The surface that this binder covered was a mostly helical face of a SANT/Myb domain from Hexamita inflata, together with parts of the neighboring loops. Aromatic rings lay there among lysines, arginines and glutamines, so a partner faced both greasy and polar chemistry.

The target sequence was: MDLQLYFGMRQSKERSLWSFNEDQLLLKYVKELGQNNYNQIANLLTSKTNKQVYFRLRYLKQLFVQKRTEQRTRNMYRGWFEFFEQV

The starting design, a minibinder of 74 residues, was: SLEAILKVDDPEAKQVVRAAADAILASKAGGASGDDDDDAADIKFTAEDVKDFLDRFPEVPEEIKQAIIDLAAS

Backbone model:
């Protein structure tokens, strides 16, 4: 395996199964329904279970509270970070 | 044990592990709250659910994954 291809594949494998569009839809539904309404949010996403929604929200919250979160990561999840700051 | 979780050196792996452990512990504690209706209090995680989540993160050491799976089963 070419090292450049390997690093590109490694970066892809380290991403969650949540696409950018799925993360944007998740943010939309959380704003509309509240961040604790996991069953209804999962029903609207259709591609995720309530448990997967719960884990994703906890993961994104951990990224937000981490003091050492890189600027690149903050830029990638800017909408989410802005949402958590309002709480 | 939560001490094993603290041994994780990779910052990204540590975040995954903390998120999973926090979710499991919050799920176990949330059912005791008499406050607002909270869907999180109705969520129960099996070892299978935790394993499925952790399988997406190969950077997490297997012994750490097992410890988190055991936490969910306890």
């Amino acid at each position: 395996m070419d090292l450049q291809l390997y690093f590109g594949m490694r970066q892809s494998k380290e991403r969650s199964l949540w696409s950018f569009n799925e993360d944007q839809l998740l943010l939309k539904y959380v704003k509309e329904l509240g961040q604790n309404n996991y069953n209804q949010i999962a029903n609207l996403l259709t591609s995720k279970t309530n448990k997967q929604v719960y884990f994703r929200l906890r993961y994104l919250k951990q990224l937000f509270v981490q003091k050492r979160t890189e600027q690149r990561t903050r830029n990638m999840y800017r909408g989410w970070f802005e949402f958590f700051e309002q709480v | 044990s939560l001490e094993a979780i603290l041994k994780v050196d990779d910052p990204e792996a540590k975040q995954v592990v903390r998120a999973a452990a926090d979710a499991i512990l919050a799920s176990k504690a949330g059912g005791a709250s008499g406050d607002d209706d909270d869907d999180a209090a109705d969520i129960k995680f099996t070892a299978e659910d935790v394993k499925d989540f952790l399988d997406r993160f190969p950077e997490v050491p297997e012994e750490i994954k097992q410890a988190i799976i055991d936490l969910a089963a306890s």

Every structure and every effect on binding described here came from computation, not from experiment. Each candidate was compared with the parent sequence, meaning the best design up to that point. At first that was the starting design, which could not be placed on the target with any confidence.

The first substitution, I43H, was predicted to weaken binding. It put a more polar imidazole ring in place of a branched hydrocarbon in a binder loop. Neither version had a reliable position on the target, so no contact could explain the difference. Ile43 stayed.

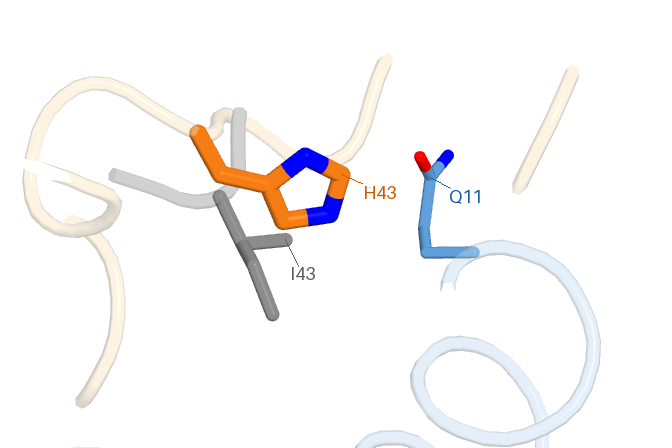
I43H is shown with target Gln11, the old binder laid onto the new pose, with the old side chain gray, the new one orange and the target blue. In every panel, a dashed line is a polar contact in that particular model; a bond that most other predictions lack is treated as absent in the text.

The A40G candidate was set against the parent sequence, and its computed binding was found to be inferior. Glycine removed a methyl group from the same loop and may have loosened the backbone, but with both complexes uncertain, that was only a guess.

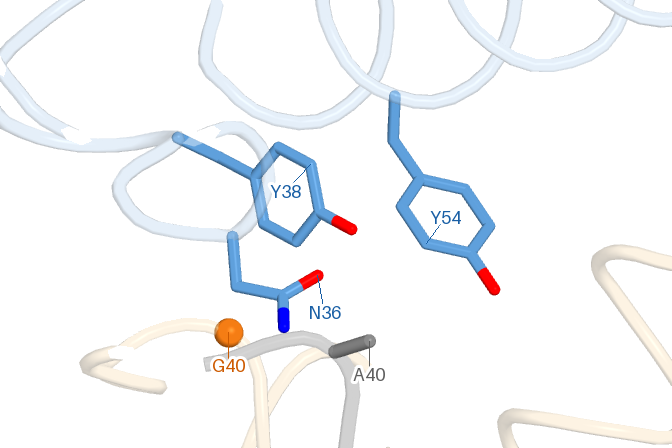
A40G is shown with target Asn36, Tyr38 and Tyr54.

Judged against the parent sequence, Q15I conferred greatly improved predicted binding. With glutamine at this position in its second helix, the binder had no well-defined placement. With isoleucine it had one, and Ile15 lay against target Tyr59, Gln62, Leu63, Gln66 and Lys67. A ring, a leucine and the carbon stems of polar side chains plausibly made a better home for a hydrocarbon than for an amide. This candidate became the parent sequence.

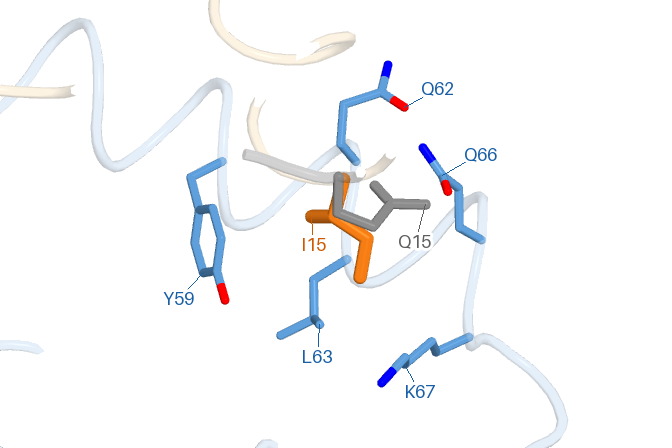
Q15I is shown with target Tyr59, Gln62, Leu63, Gln66 and Lys67.

A23D was predicted to weaken binding severely. Ala23, farther along the second helix, had rested against target Tyr54, Phe55 and Arg58, with a hydrogen bond from its backbone to Tyr54. With aspartate, the complex could no longer be modelled confidently. A larger, charged group was probably hard to accommodate against two rings, even with an arginine nearby.

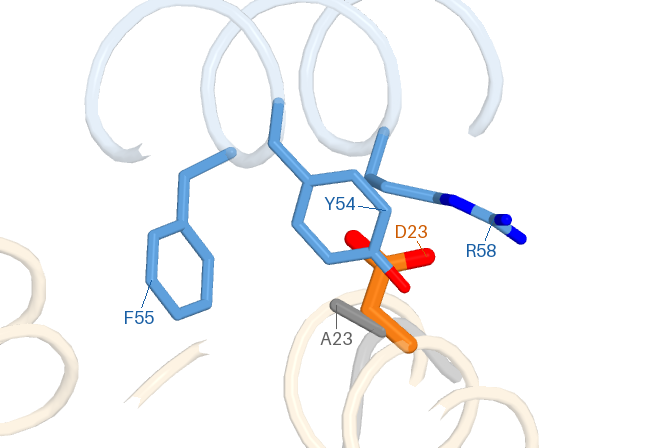
A23D is shown with target Tyr54, Phe55 and Arg58, the variant laid onto the earlier design's pose.

When the I15L candidate was set against the parent sequence, its modelled binding proved inferior. Leucine touched the same five target residues as isoleucine, although binder Ala19 lost its contact with target Arg58. Since the two side chains are isomers, the result suggested that the position of the branch mattered here, along with greasiness.

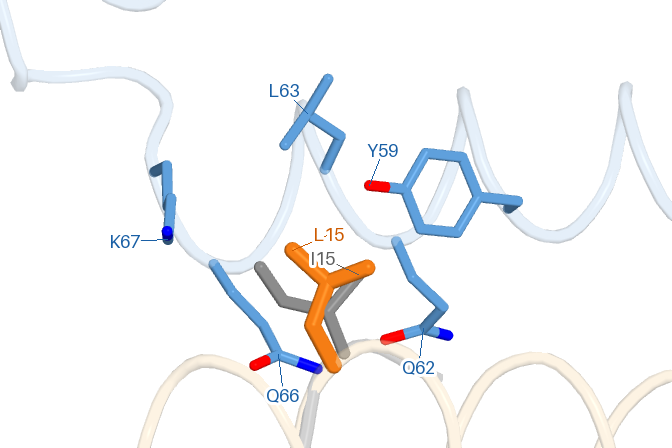
I15L is shown with target Tyr59, Gln62, Leu63, Gln66 and Lys67.

Judged against the parent sequence, K14Q, A26T and D39M together conferred improved predicted binding. In the second helix, Gln14 only grazed target Gln66, where lysine had packed, while Thr26 leaned on target Arg58, which alanine had scarcely reached. In the loop, Asp39 had made hydrogen bonds to the backbone of target Asn36, Tyr38 and Asn39. Met39 instead laid its flexible, nonpolar chain against target Leu57 and Arg58, and hydrogen-bonded to Arg58 through its backbone.

Elsewhere, binder Val16, Ile43 and Val50 gained contacts with target Tyr59, Lys51 and Phe55, respectively. This comparison could not divide the credit among the three substitutions, and all were carried forward.

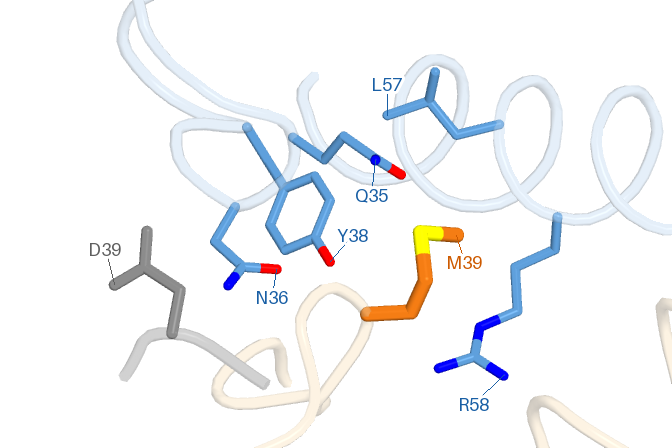
D39M is shown with target Gln35, Asn36, Tyr38, Leu57 and Arg58, the old binder laid onto the new pose.

R56Q was predicted to improve binding. In the binder's third helix, Arg56 had lain against target Arg15 and Leu17. Gln56 sat against target Ser16 and Leu17 and made a hydrogen bond to the backbone of Ser16. A neutral amide may have helped both by supplying that bond and by taking a positive charge away from a target arginine. The substitution joined the parent sequence.

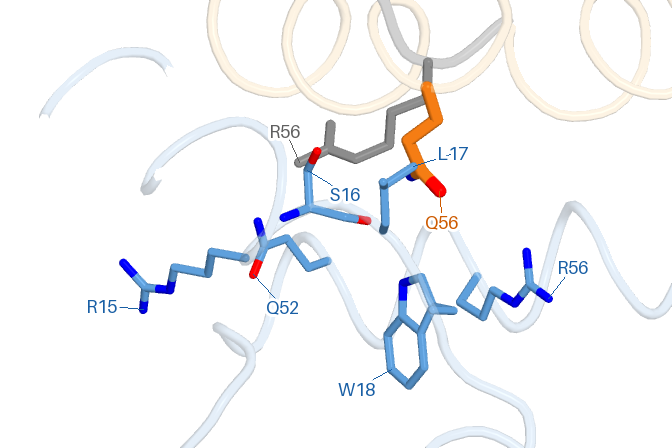
Binder R56Q is shown with the target's Arg15, Ser16, Leu17, Trp18, Gln52 and its own Arg56.

The A19V candidate was compared with this new parent sequence, and its computed binding was inferior. Ala19, in the second helix, had fitted against target Arg58 and Tyr59. Valine touched Arg58 and Gln62 instead, and binder Val16 also lost Tyr59. The extra bulk may have eased the helix off that ring, at a cost that new contacts with target Lys51 did not repay.

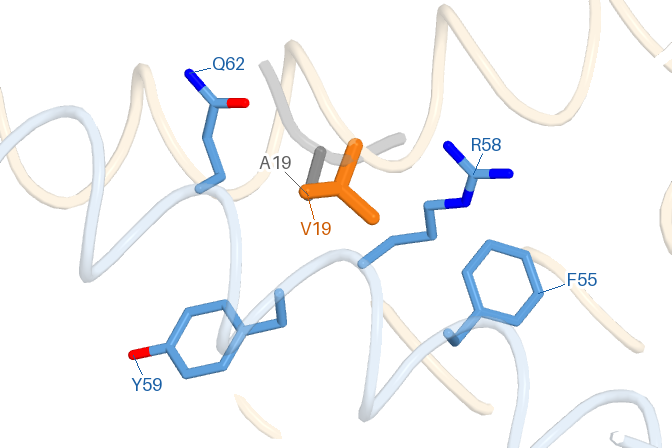
A19V is shown with target Phe55, Arg58, Tyr59 and Gln62.

Relative to the parent sequence, Q14K conferred diminished predicted binding. This undid one of the three earlier substitutions by itself, so it supported a contribution from Gln14. The contacts did not explain why: both side chains only brushed target Gln66, and binder Pro11 and Arg18 even gained hydrogen bonds to it.

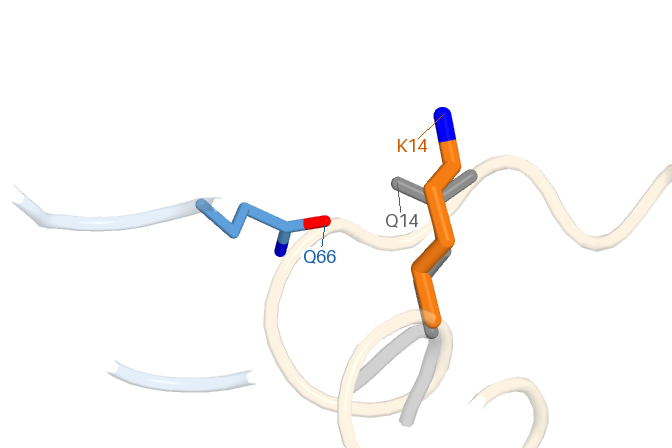
Q14K is shown with target Gln66.

D37Q, M39Y and Q56D together were predicted to weaken binding. Gln37 gave up the salt bridge that aspartate had made from the loop to target Arg58. Tyr39 touched target Asn36, whereas methionine in the parent sequence had reached Gln35, Leu57 and Arg58. Asp56 stayed on target Ser16 and Leu17 and added a salt bridge to Lys13. Losing the loop's hold on Arg58 was a plausible cause, though none of the three was tested alone.

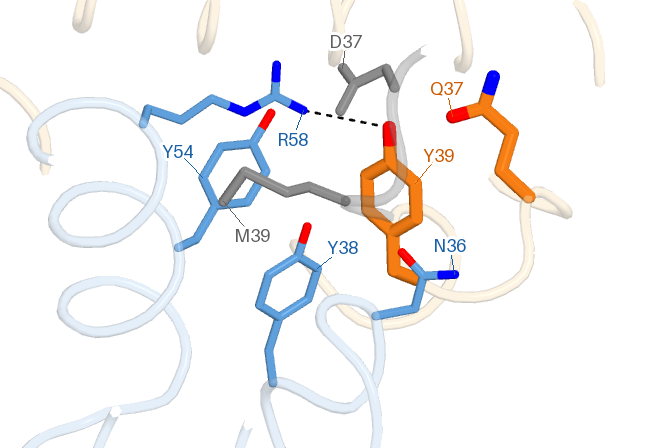
M39Y and D37Q are shown with target Asn36, Tyr38, Tyr54 and Arg58, the old binder laid onto the new pose.

The I43M candidate was set against the parent sequence, and its modelled binding was found to be poorer. Both side chains nestled among target Tyr38, Asn50, Lys51 and Tyr54. Some contacts appeared elsewhere, but binder Met39 lost target Gln35 and binder Val50 lost target Phe55. Taken with the histidine result, this suggested a preference for isoleucine's compact, branched shape.

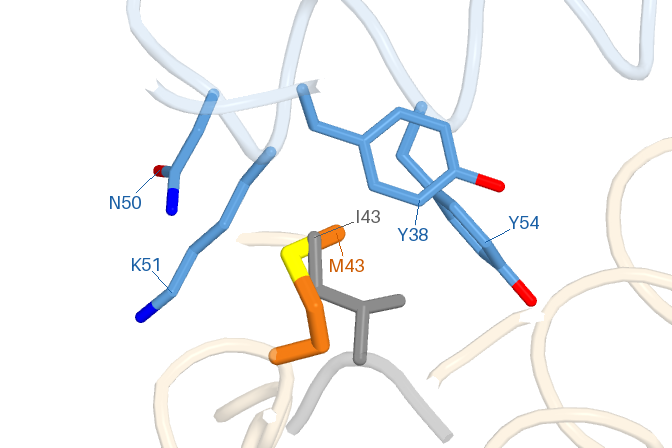
I43M is shown with target Tyr38, Asn50, Lys51 and Tyr54.

Judged against the parent sequence, D10I conferred weaker computed binding. Neither residue at this loop position made a lasting contact with the target, so there was no direct explanation. Aspartate often stabilizes the start of a helix, and it may have done so here, just ahead of the binder's second helix.

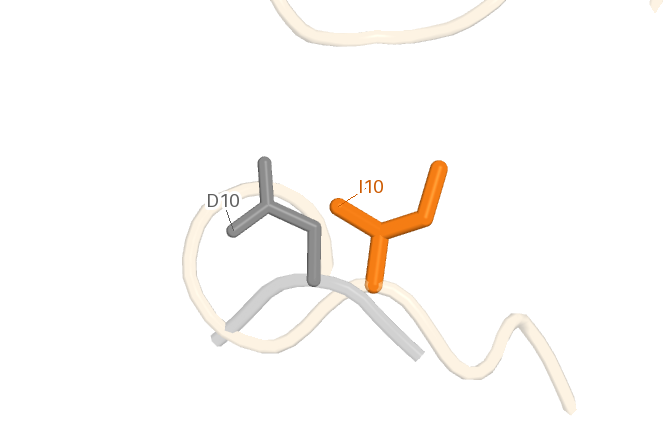
D10I is shown with no target residue near enough to be drawn.

A40L, A41Q and F53I together were predicted to weaken binding greatly. In the loop, Leu40 pressed on target Tyr38, which alanine had only skimmed, and position 41 remained without a steady partner. In the third helix, Phe53 had spanned target Phe55 and Tyr59, while isoleucine reached only Phe55. The binder also shifted, and its Ala23 and Val50 lost Phe55. Removing a ring from this aromatic cluster may have been costly, but the loop substitutions could have shared the blame.

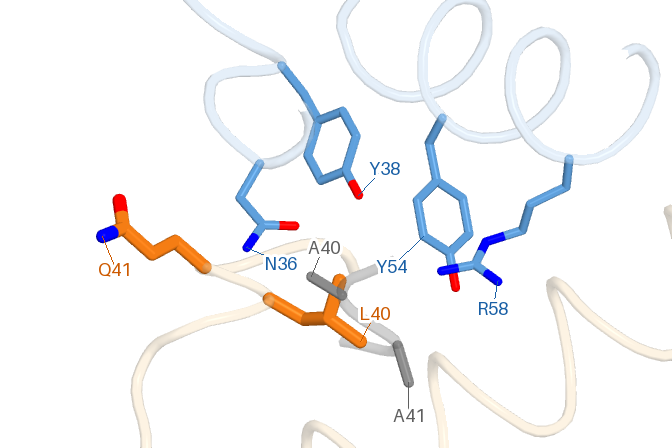
A40L and A41Q are shown with target Asn36, Tyr38, Tyr54 and Arg58.

The candidate carrying I15E, A19L and A40G was set against the parent sequence, and its predicted binding was far inferior. Glu15 hydrogen-bonded to target Gln62 and still touched Gln66, but gave up Tyr59, Leu63 and Lys67. Leu19 kept alanine's partners and added target Gln62, while Gly40 had no steady contact. A carboxylate seemed ill suited to isoleucine's nonpolar patch, although its share of the loss could not be separated from the others.

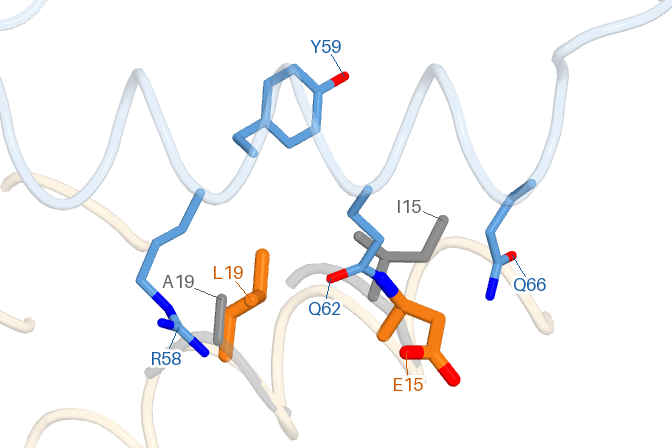
I15E and A19L are shown with target Arg58, Tyr59, Gln62 and Gln66, the old binder laid onto the new pose.

Compared with the parent sequence, I15R conferred sharply diminished modelled binding. Arginine kept all of isoleucine's neighbors and added a hydrogen bond to target Gln66, but it brought a positive charge close to target Lys67. That repulsion, and the cost of partly burying a charge, probably outweighed the new bond.

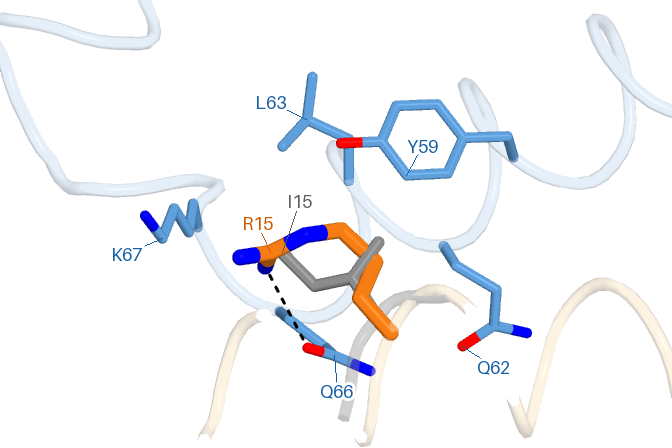
I15R is shown with target Tyr59, Gln62, Leu63, Gln66 and Lys67.

A40S had essentially no effect on predicted binding. Ala40 had made only glancing contact with target Asn36, Tyr38 and Arg58, and serine settled against Tyr38. A small hydroxyl group was apparently tolerated at this edge of the interface, and the parent sequence kept its alanine.

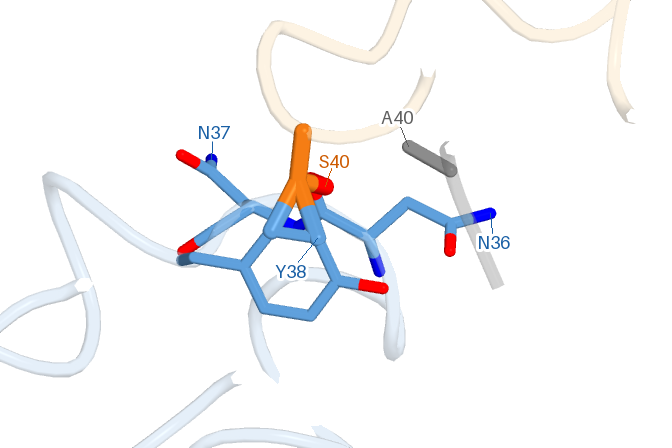
A40S is shown with target Asn36, Asn37 and Tyr38, the old binder laid onto the new pose.

When the A19E candidate was set against the parent sequence, its computed binding proved far inferior. Glutamate formed a salt bridge with target Arg58 and a hydrogen bond with Gln62. However, it lost alanine's contact with target Tyr59, while binder Ile15 came away from target Gln62 and Leu63, and binder Arg18 from Gln62. As with valine, a larger side chain seemed to disturb the seating of the helix.

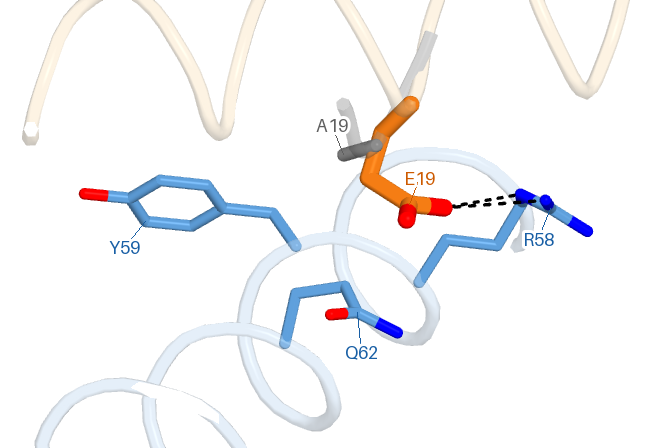
A19E is shown with target Arg58, Tyr59 and Gln62.

Judged against the parent sequence, V50W conferred diminished predicted binding. Both residues reached target Phe55 from the third helix. With tryptophan, binder Ala19 lost target Tyr59 and binder Ala23 lost Phe55, although binder Arg18 and Thr26 gained contacts. The large indole may have propped the second helix away from the target's rings.

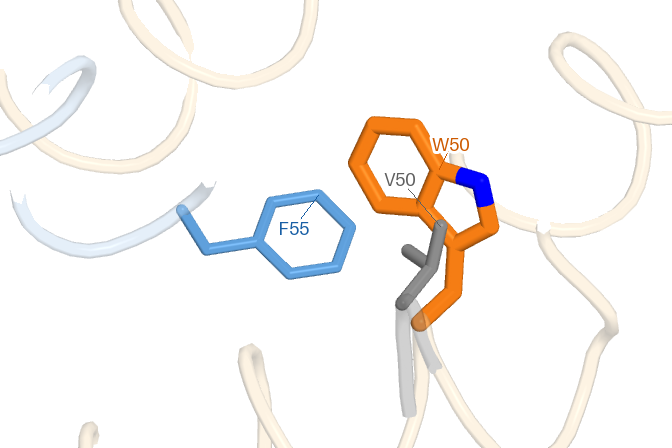
V50W is shown with target Phe55.

The best design overall was thus the one carrying K14Q, Q15I, A26T, D39M and R56Q. Its predicted binding was far better than that of the starting design, and its interface was modelled with confidence.

Its sequence was: SLEAILKVDDPEAQIVVRAAADAILTSKAGGASGDDDDMAADIKFTAEDVKDFLDQFPEVPEEIKQAIIDLAAS

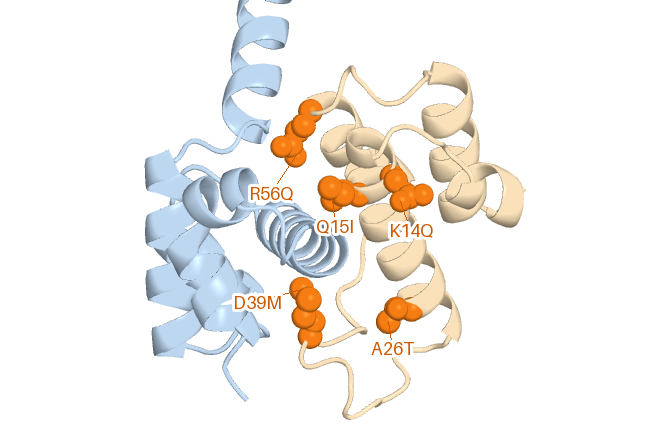
The whole final complex is shown with the target pale blue, the binder pale orange and the side chains that differ from the start as orange spheres.

What, then, did this target want from a binder? The predictions favored close nonpolar packing along the target helix bearing Tyr54, Phe55, Tyr59 and Leu63. On the binder, the clearest preferences were for isoleucine at position 15 and for small alanines at 19 and 23. Branched Ile43 and modest-sized Val50 outperformed their replacements, and the rings of Phe45, Phe53 and Phe57 completed the aromatic packing, though none of those three was tested alone.

Around that core, the predictions favored glutamine over a positive residue at binder positions 14 and 56, aspartate at 10, and alanine or serine at 40. The best design also met target Arg58 with Asp22, Asp37 and Met39, and target Lys67 with Glu12. The things to avoid were charge at binder positions 15, 19 and 23, and extra bulk at 19 and 50. On this surface, a new salt bridge or hydrogen bond was not expected to pay for disturbing the snug fit of the core.